User: The target is a DUF1330 domain-containing protein from bacteria, and the binder is an 81-residue minibinder.
Target sequence: MSKYSIIVDGKFQEGYEKHFPEYSQTVRDYLSKHKGVVIRRQKIIKTLYGNRFPDLVMLIDFPSKEVAESIFFAKEYLDIIPLREKIFKEFNMYLAPNEKI
Starting binder sequence: VFFPDDMSEEERRRIRRRILRAARRIVRRSRRRGRSRRLSAAELVGEALAEAGEDAVWYYMFYPDYFGERFESELFRRVYD

In silico complex, binder last:
């Protein structure tokens, strides 16, 4: 059972679609290499309350806190950030434990 | 806008056909403008997703088993071969 998740929300850039295949493949390969597993992906169709309007939310499980905390600051990921910025104009990432009974 | 765990056969065909038509429009338009440069498979899929509109990119995103490397290669072949 995975003990930690990364929670992502993002709002798309205008025209992001044309860059999405390259971004998607690059990030998928990176997550797979580090045992990240996307366990939820949801299109947000409407903000019901509040002042934030993301388009997408994702949850990605990792086998350890240390992996989850570190891989998004490694040089290989930092090299992906310019491509990520073609996809998302707003991008937020949070670390959370998976509380299990 | 609901994305179930698996796509029906009809829905797979509908979305793939929509992306293929978009890809063909892009290439046809480029040839009419006298351009000889072929897009890479990734460039073609990206341009086709943008051209297709109507959640095409969300199907690509949510169903990688149906819109992965095999689909991208087949799309490229059907457009350029």
């Amino acid at each position: 059972m995975s003990k930690y998740s990364i929670i992502v929300d993002g709002k798309f850039q205008e025209g992001y679609e044309k860059h999405f295949p390259e971004y998607s493949q690059t990030v998928r390969d990176y997550l797979s290499k580090h045992k990240g597993v996307v366990i939820r992906r949801q299109k947000i169709i409407k903000t019901l309350y509040g002042n934030r309007f993301p388009d997408l939310v994702m949850l990605i499980d990792f086998p350890s806190k240390e992996v989850a905390e570190s891989i998004f600051f490694a040089k290989e990921y930092l090299d992906i950030i310019p491509l990520r910025e073609k996809i998302f104009k707003e991008f937020n990432m949070y670390l959370a434990p998976n509380e299990k009974i | 806008v609901f994305f179930p765990d698996d796509m029906s056969e009809e829905e797979r065909r509908r979305i793939r056909r929509r992306i293929l038509r978009a890809a063909r429009r892009i290439v046809r338009r480029s040839r009419r403008r006298g351009r000889s440069r072929r897009l890479s498979a990734a460039e073609l899929v990206g341009e086709a997703l943008a051209e297709a509109g109507e959640d095409a990119v969300w199907y690509y995103m949510f169903y990688p088993d149906y819109f992965g490397e095999r689909f991208e290669s087949e799309l490229f072949r059907r457009v350029y071969d």
Every structure and every binding outcome we discuss comes from a structure prediction model, not from an experiment. The starting design is the first incumbent. The first mutant is Ala42Pro/Trp58Glu/Tyr60Met/Phe62Glu, with position 42 in helix 2 and the others in helix 3. How does it do?

Advisor: This mutant scores far below the incumbent, which stays in place. In the starting design, binder Trp58 packs against target Phe12, Lys43 and Leu56, Tyr60 covers target Phe20 and Pro21, and Phe62 lies on target Arg41, Gln42 and Lys43. Ala42 only grazes Pro21. The mutant's complex is not modelled with confidence, so its new contacts cannot be read. Replacing two aromatic side chains with charged ones probably costs a good deal of nonpolar packing, but the four edits cannot be separated.

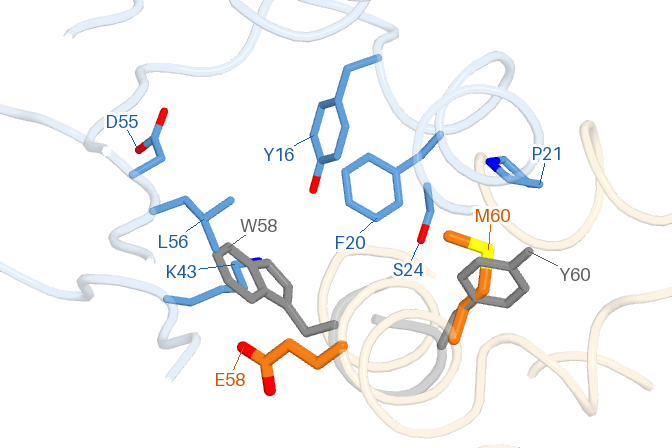
Trp58Glu and Tyr60Met near target residues Phe12's neighbour Leu56, Lys43, Phe20 and Pro21, with the old side chains in gray, the new ones in orange and the target's residues in blue. Throughout, dashed lines are the polar contacts of just the one model drawn; the text follows the consensus of the predictions, so the two can differ.

User: What about Phe62Tyr/Glu72Leu/Phe76Tyr? The last two positions are in helix 4.

Advisor: Binding is predicted to diminish, so the starting design remains the incumbent. Tyr62 gains side-chain hydrogen bonds to the backbone of target Arg41 and Lys43, yet it packs only on Arg41, where Phe62 also covered Gln42 and Lys43. Elsewhere, binder Val45 loses its packing on target Pro21, and Met61 loses Leu56. Positions 72 and 76 have no steady contact in the mutant. The new hydrogen bonds may simply not repay the lost packing.

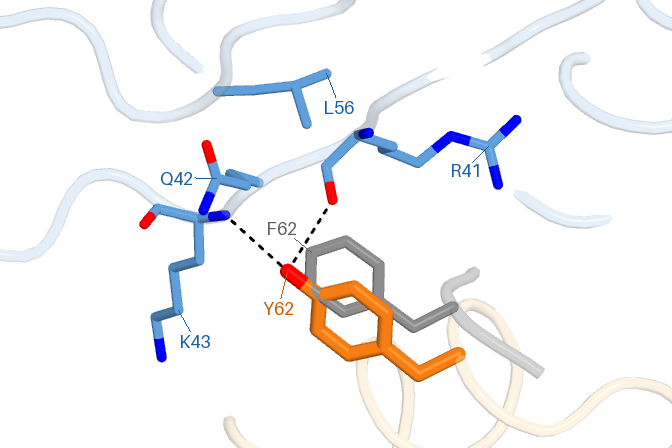
Phe62Tyr beside target residues Arg41, Gln42, Lys43 and Leu56.

User: Now two edits in helix 2: Ala42Asn/Val45Leu.

Advisor: The modelled interface improves, and this mutant becomes the incumbent, carrying both edits forward. Ala42 hardly reached the target, whereas Asn42 packs on target Glu22. Leu45 keeps the contact with Pro21 that Val45 had. Nearby, binder Tyr60 adds Ser24 and Glu72 hydrogen-bonds to Gln25, while the salt bridge between binder Asp55 and target Lys43 disappears. A longer polar side chain at 42 plausibly suits this polar edge of the site, though Leu45 may contribute too.

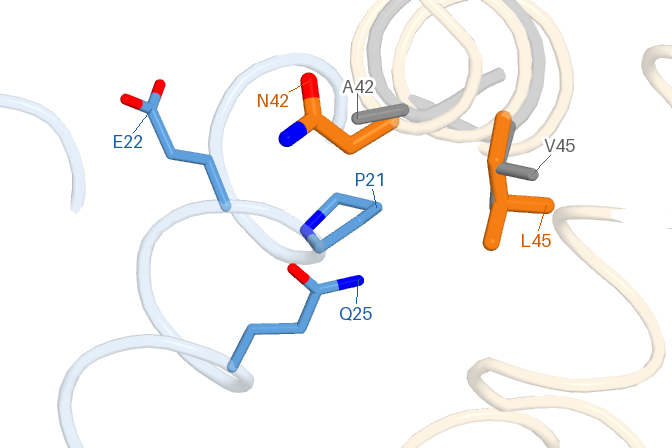
Ala42Asn and Val45Leu beside target residues Pro21, Glu22 and Gln25.

User: Next is Phe2Tyr/Asn42Arg/Glu54Arg/Glu69Lys. Position 2 is in the N-terminal loop, 54 in helix 3 and 69 in helix 4.

Advisor: It scores level with the incumbent, which is kept. Arg42 reaches further than Asn42, packing on target Pro21, Glu22 and Gln25, and binder Ala50 gains contacts with Glu17 and Lys18. Against that, binder Glu72 loses its hydrogen bond to Gln25. The edited residues at 2, 54 and 69 make no steady contact. The gains and losses may roughly cancel.

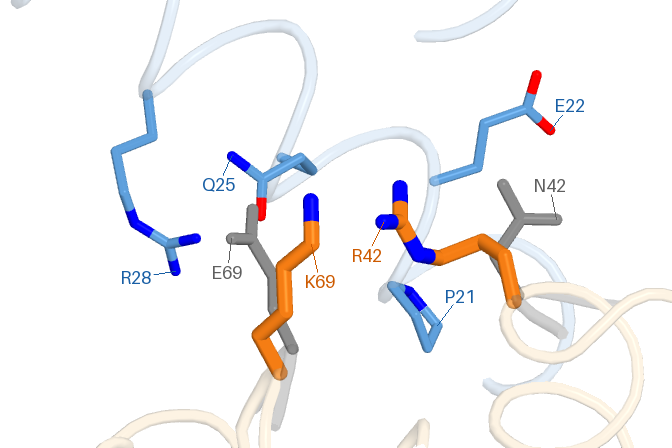
Asn42Arg and Glu69Lys near target residues Pro21, Glu22, Gln25 and Arg28.

User: How does Trp58Glu/Tyr60Phe/Pro64Gln/Glu69Tyr compare? Position 64 is in the loop after helix 3.

Advisor: It scores below the incumbent and is dropped. Glu58 holds none of the contacts Trp58 made with target Phe12, Lys43 and Leu56. Phe60 still packs on Phe20 and Pro21 but loses Ser24. There are gains: Gln64 hydrogen-bonds to target Ser24 and Arg41, and binder Asp65 forms salt bridges with Arg28 and Arg41. These polar contacts do not make up the difference, perhaps because the large aromatic surface of Trp58 is gone.

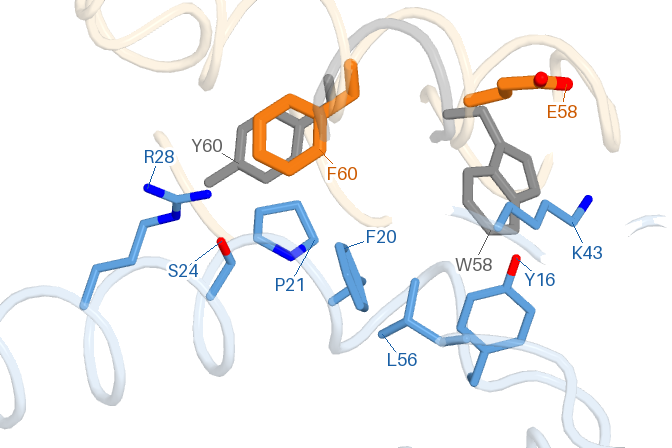
Trp58Glu and Tyr60Phe near target residues Phe20, Pro21, Ser24, Lys43 and Leu56.

User: And Asn42Asp/Ala50Lys/Glu69Trp, with 42 and 50 both in helix 2?

Advisor: Predicted binding falls sharply, and the incumbent stands. Asn42 had packed on target Glu22, and Ala50 lightly touched Glu17 and Lys18. No reliable pose emerges for the mutant, so the evidence is indirect. Asp42 would put a negative charge near Glu22, and like charges repel, which may be part of the problem. Lys50 and Trp69 could be responsible as well.

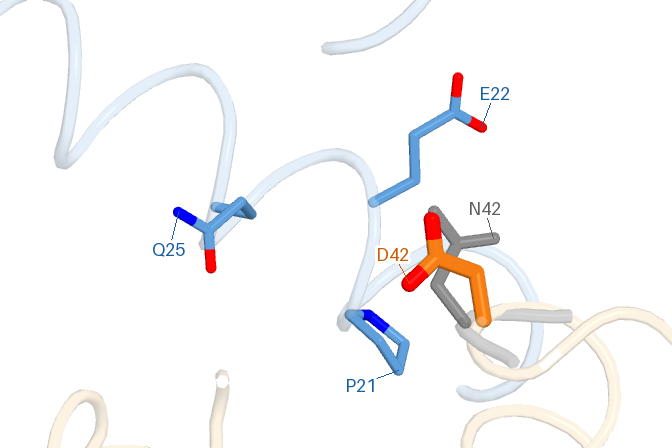
Asn42Asp beside target residues Pro21, Glu22 and Gln25.

User: Try Leu45Val/Gly46Met/Glu54Arg/Phe62Trp.

Advisor: This one is also far worse than the incumbent, which does not change. Before the edits, binder Leu45 packs on target Pro21, Phe62 packs on Arg41, and Gly46 sits lightly against Glu17, Lys18 and Pro21. The model gives no trustworthy placement afterwards. Methionine is much larger than glycine, so crowding at 46 is a reasonable suspicion, but no edit is tested alone.

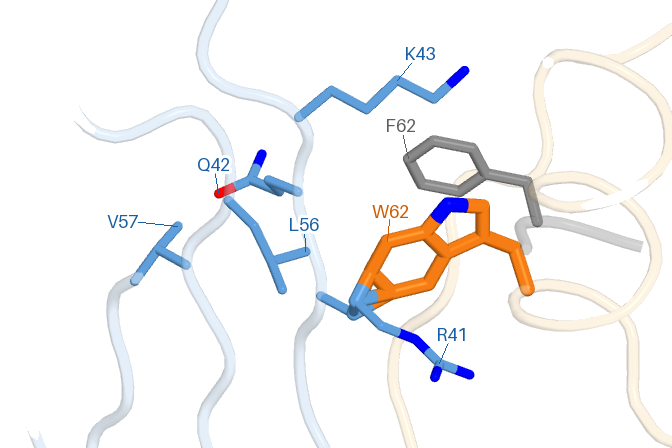
Phe62Trp near target residues Arg41, Gln42, Lys43 and Leu56.

User: What does Glu47Gln/Glu69Leu/Glu72Phe do? That is one edit in helix 2 and two in helix 4.

Advisor: The modelled interface deteriorates badly, and the incumbent holds. Glu47 packs on target Lys18, but Gln47 only brushes it. Leu69 gains packing on Gln25, while Phe72 loses the hydrogen bond that Glu72 made to that same residue. Binder Tyr60 also loses Ser24. Removing a negative charge near Lys18 may hurt, yet these changes look too modest to explain so large a drop.

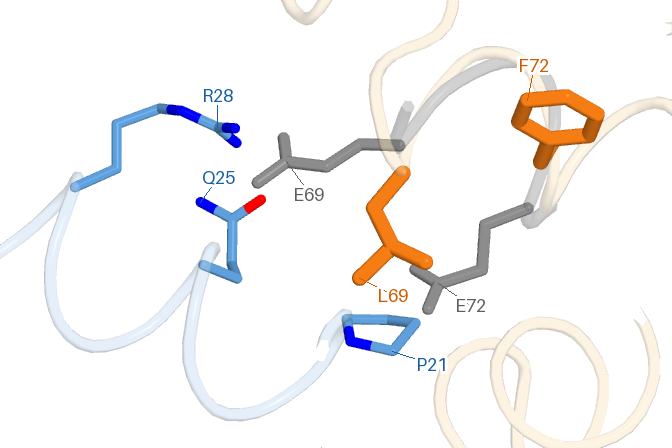
Glu69Leu and Glu72Phe near target residues Pro21, Gln25 and Arg28.

User: Next, Val1Gln/Arg16Glu/Leu45Ile/Glu54Pro. Position 16 is in helix 1.

Advisor: Binding is predicted to diminish, so the incumbent stays. Ile45 packs on target Pro21 just as Leu45 did, and Gln1 gains only faint touches to Ile39, Arg40 and Arg41. Pro54 loses the slight contact Glu54 had with Glu17. Two contacts away from the edits also go: Tyr60 with Ser24, and Glu72 with Gln25. Proline often disturbs a helix, which makes position 54 a suspect, though not a proven one.

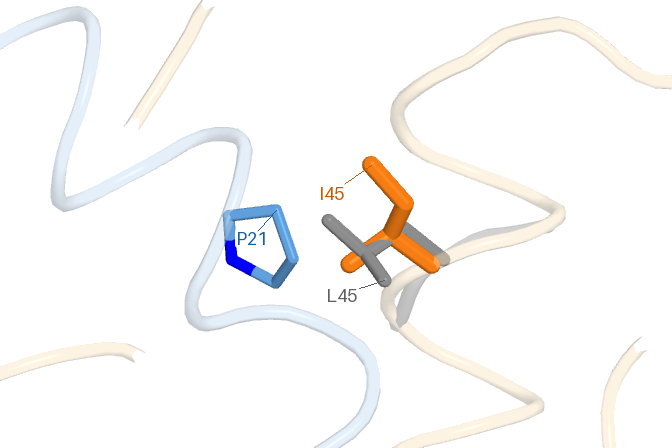
Leu45Ile beside target residue Pro21.

User: How about Ala41Asp/Ala48Val/Glu72Leu? The first two are in helix 2.

Advisor: It scores above the incumbent and replaces it, so Asp41, Val48 and Leu72 join Asn42 and Leu45. None of the three new side chains touches the target steadily, and Leu72 gives up the hydrogen bond to Gln25. The gains come from unedited binder residues: Phe3 packs on target Arg41, Leu49 on Glu17 and Ala50 on Lys18. Glu47 loses Lys18. The contacts do not show how the edits bring this about.

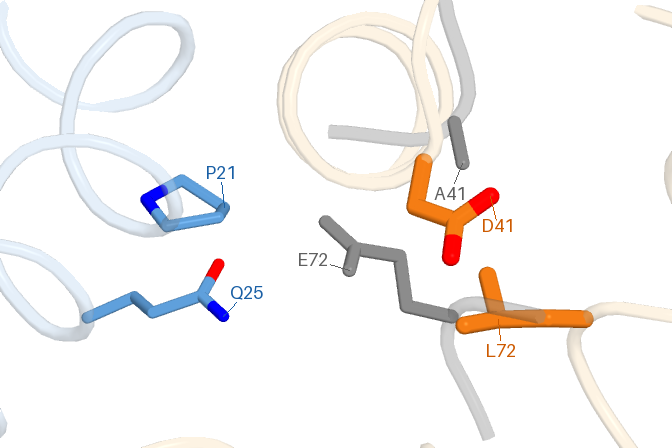
Glu72Leu and Ala41Asp near target residues Pro21 and Gln25.

User: Then Asn42Tyr/Leu49Ile/Ala50Ile/Asp55Glu, three edits in helix 2 and one in helix 3?

Advisor: The mutant scores far below the incumbent, which remains. In the incumbent, Asn42 packs on target Pro21 and Glu22 and hydrogen-bonds to Gln25, Leu49 packs on Glu17 and Pro21, and Ala50 packs on Lys18. Asp55 barely meets Lys43. The mutant has no dependable pose to compare. Three bulkier or reshaped side chains along helix 2 may not fit so close a surface, but the prediction cannot single one out.

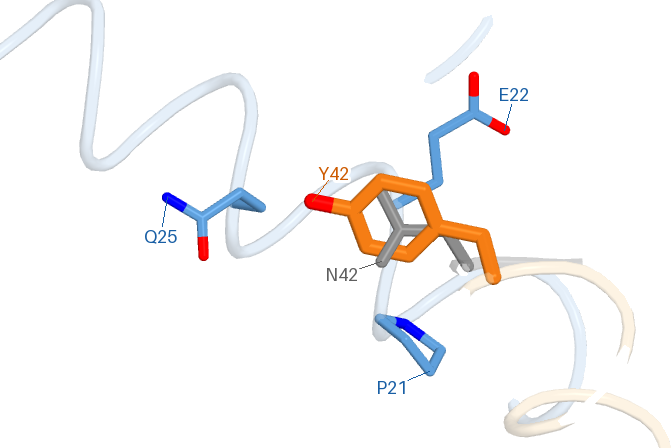
Asn42Tyr beside target residues Pro21, Glu22 and Gln25.

User: What happens with Val1Glu/Arg35Pro, both in loops?

Advisor: Essentially nothing: the two score alike, and the incumbent is retained. Neither position touches the target steadily before or after. Binder Phe2 gains packing on target Ile39, while Met61 loses its backbone hydrogen bond to Arg41. Edits this far from the contacts might be expected to matter little.

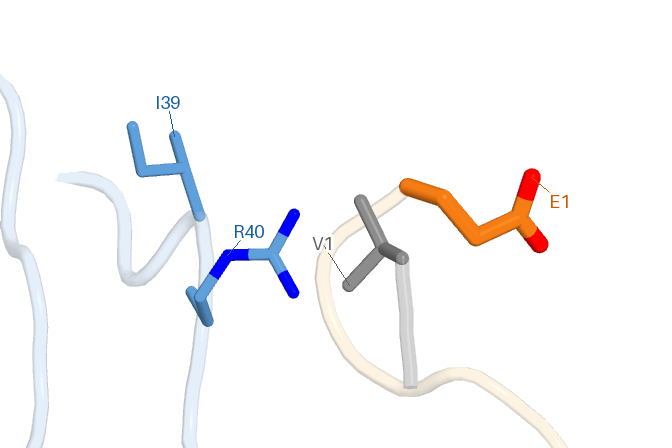
Val1Glu near target residues Ile39 and Arg40.

User: And Val1Gln/Asn42Leu?

Advisor: The modelled interface deteriorates, and the incumbent keeps its place. Leu42 packs on target Pro21, Glu22 and Gln25, but its nonpolar side chain cannot make the hydrogen bond Asn42 made to Gln25. Phe3 also loses Arg41, and Leu49 loses Glu17. Gln1 merely grazes Ile39. The lost hydrogen bond is a likely contributor, not an isolated cause.

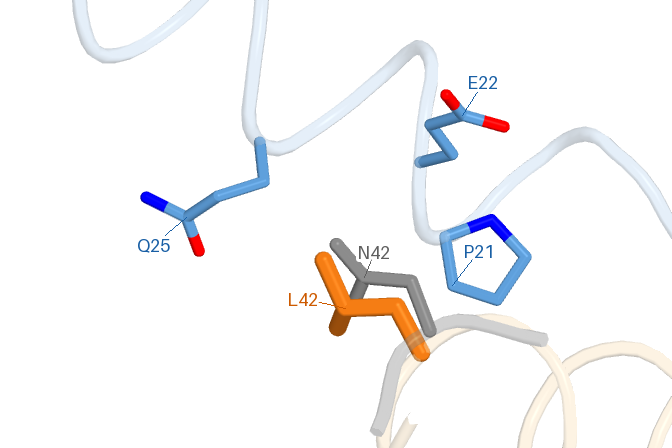
Asn42Leu beside target residues Pro21, Glu22 and Gln25.

User: Consider Phe2Met/Phe3Ser/Asn42His/Trp58Phe.

Advisor: It scores below the incumbent and is not adopted. Phe58 keeps target Phe12 and Lys43 but loses Gln42 and Leu56, as a smaller aromatic might. His42 still packs around Gln25 without the hydrogen bond, Ser3 loses Arg41, and Leu49 loses Glu17. Met2 gains a backbone-to-backbone hydrogen bond with Ile39, and binder Asp55 regains its salt bridge with Lys43. Those gains are not enough in the prediction.

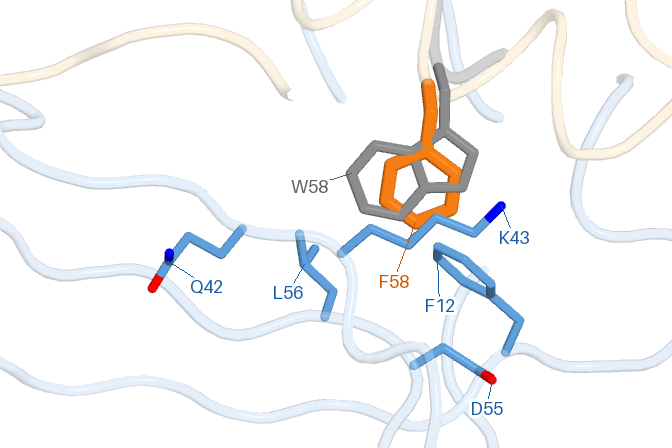
Trp58Phe near target residues Phe12, Gln42, Lys43, Asp55 and Leu56.

User: Now Val1Glu/Ile26Val/Leu45Ile/Glu54Ser, with 26 in helix 1.

Advisor: This mutant is predicted to boost binding and becomes the incumbent, with all four edits carried forward. Glu54 had only slight contact with target Tyr16, Glu17 and Lys43; Ser54 hydrogen-bonds to Tyr16, which may help. Ile45 still packs on Pro21, and binder Phe2 gains packing on Arg40. Glu1 and Val26 make no steady contact, so their share is unclear.

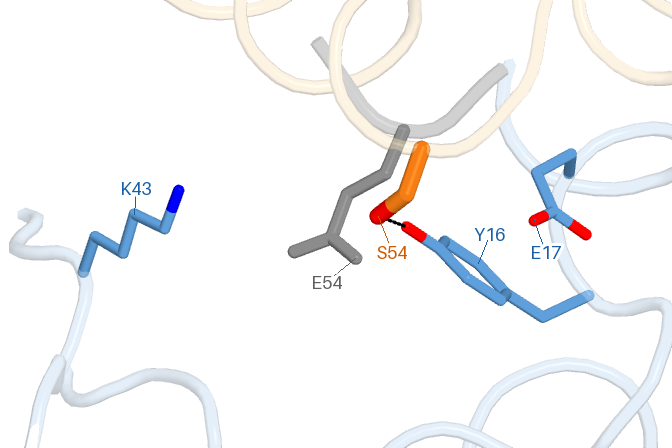
Glu54Ser beside target residues Tyr16, Glu17 and Lys43.

User: What about Asn42Gln/Ile45Leu?

Advisor: It falls below the incumbent, which stays. Gln42 continues to pack on target Pro21 and Glu22 but loses the hydrogen bond to Gln25, even though it is also an amide. Its extra length may place that group less well. Leu45 packs on Pro21 as Ile45 did, so the contacts show no penalty there.

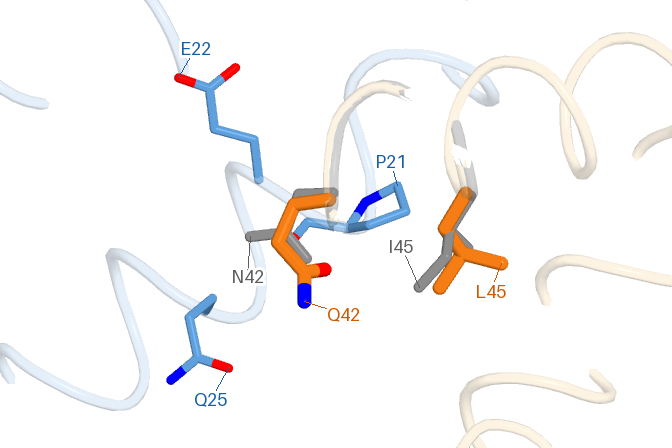
Asn42Gln and Ile45Leu beside target residues Pro21, Glu22 and Gln25.

User: And Phe2Tyr/Asn42Ser/Ile45Pro?

Advisor: Predicted binding drops steeply, leaving the incumbent unchanged. Phe2 had a backbone-to-backbone hydrogen bond with target Ile39 and packed on Arg40; Tyr2 keeps neither. Ser42 loses Pro21, Glu22 and Gln25 altogether. Pro45 still packs on Pro21, but a proline within helix 2 may disturb the helix that presents these residues.

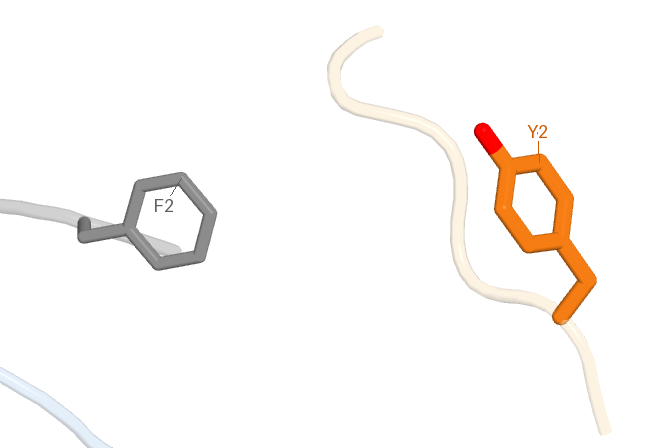
Phe2Tyr, with the old binder laid onto the new pose and no target residue close enough to be drawn.

User: Next, Phe3Asn/Asp5Glu/Met7Leu/Phe76Tyr, mostly in the N-terminal loop.

Advisor: The modelled interface improves, and this mutant takes over as the incumbent with all four edits. Glu5 forms a salt bridge with target Arg40, which Asp5 did not; its longer acidic side chain may reach better. Asn3 gives up Phe3's packing on Arg41, but binder Phe62 now packs there. Phe2 exchanges its packing on Arg40 for a backbone hydrogen bond to Lys43. Leu7 and Tyr76 have no steady contact.

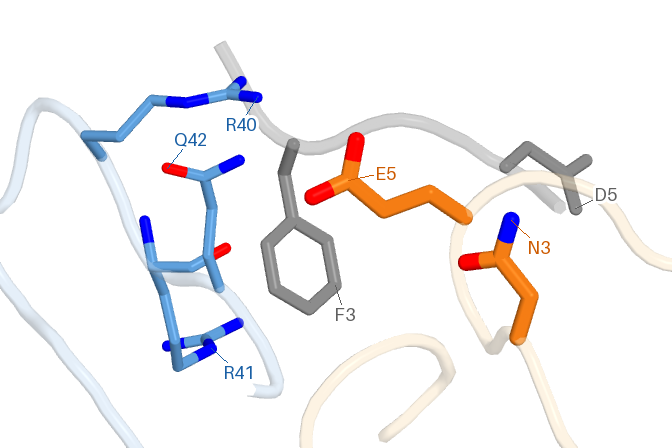
Asp5Glu and Phe3Asn near target residues Arg40, Arg41 and Gln42.

User: Which design is best overall?

Advisor: The mutant just described, which scores far above the starting design.
Final binder sequence: EFNPEDLSEEERRRIRRRILRAARRVVRRSRRRGRSRRLSDNELIGEVLAEAGSDAVWYYMFYPDYFGERFLSELYRRVYD

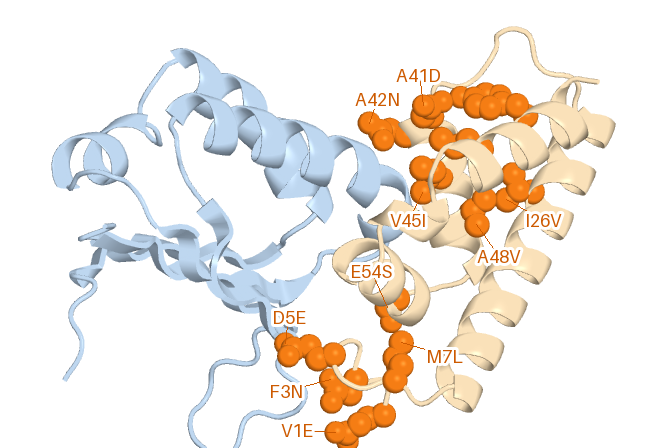
The whole final complex, with the target in pale blue, the binder in pale orange and the side chains that differ from the start as orange spheres.

User: So what does this target want from a binder?

Advisor: The predictions favor a nonpolar and aromatic core with well-placed polar contacts around it. In helix 3, keep Trp58 over target Phe12, Lys43 and Leu56, Tyr60 over Phe20 and Pro21, and Phe62 against Arg41. Every mutant that replaces any of these scores lower, though always with other edits present. Val57, on Tyr16, Glu17 and Phe20, and Met61, on Phe20 and Arg41, complete that face but are never varied.

In helix 2, position 45 needs a nonpolar side chain against Pro21. Valine, leucine and isoleucine can all pack there, and the best design has isoleucine. Leu49 also serves Pro21. Position 42 favors asparagine, which packs on Pro21 and Glu22 and hydrogen-bonds to Gln25. Arginine matches it in one mixed mutant, while aspartate, near Glu22, appears in a far worse one.

At the edges, Glu5 can pair with Arg40, and Ser54 can hydrogen-bond to Tyr16. What to avoid is acidic replacements for the helix 3 aromatics and prolines within the helices, since every mutant carrying either scores lower. Because the edits were always tested in groups, these remain predicted preferences, not proven rules.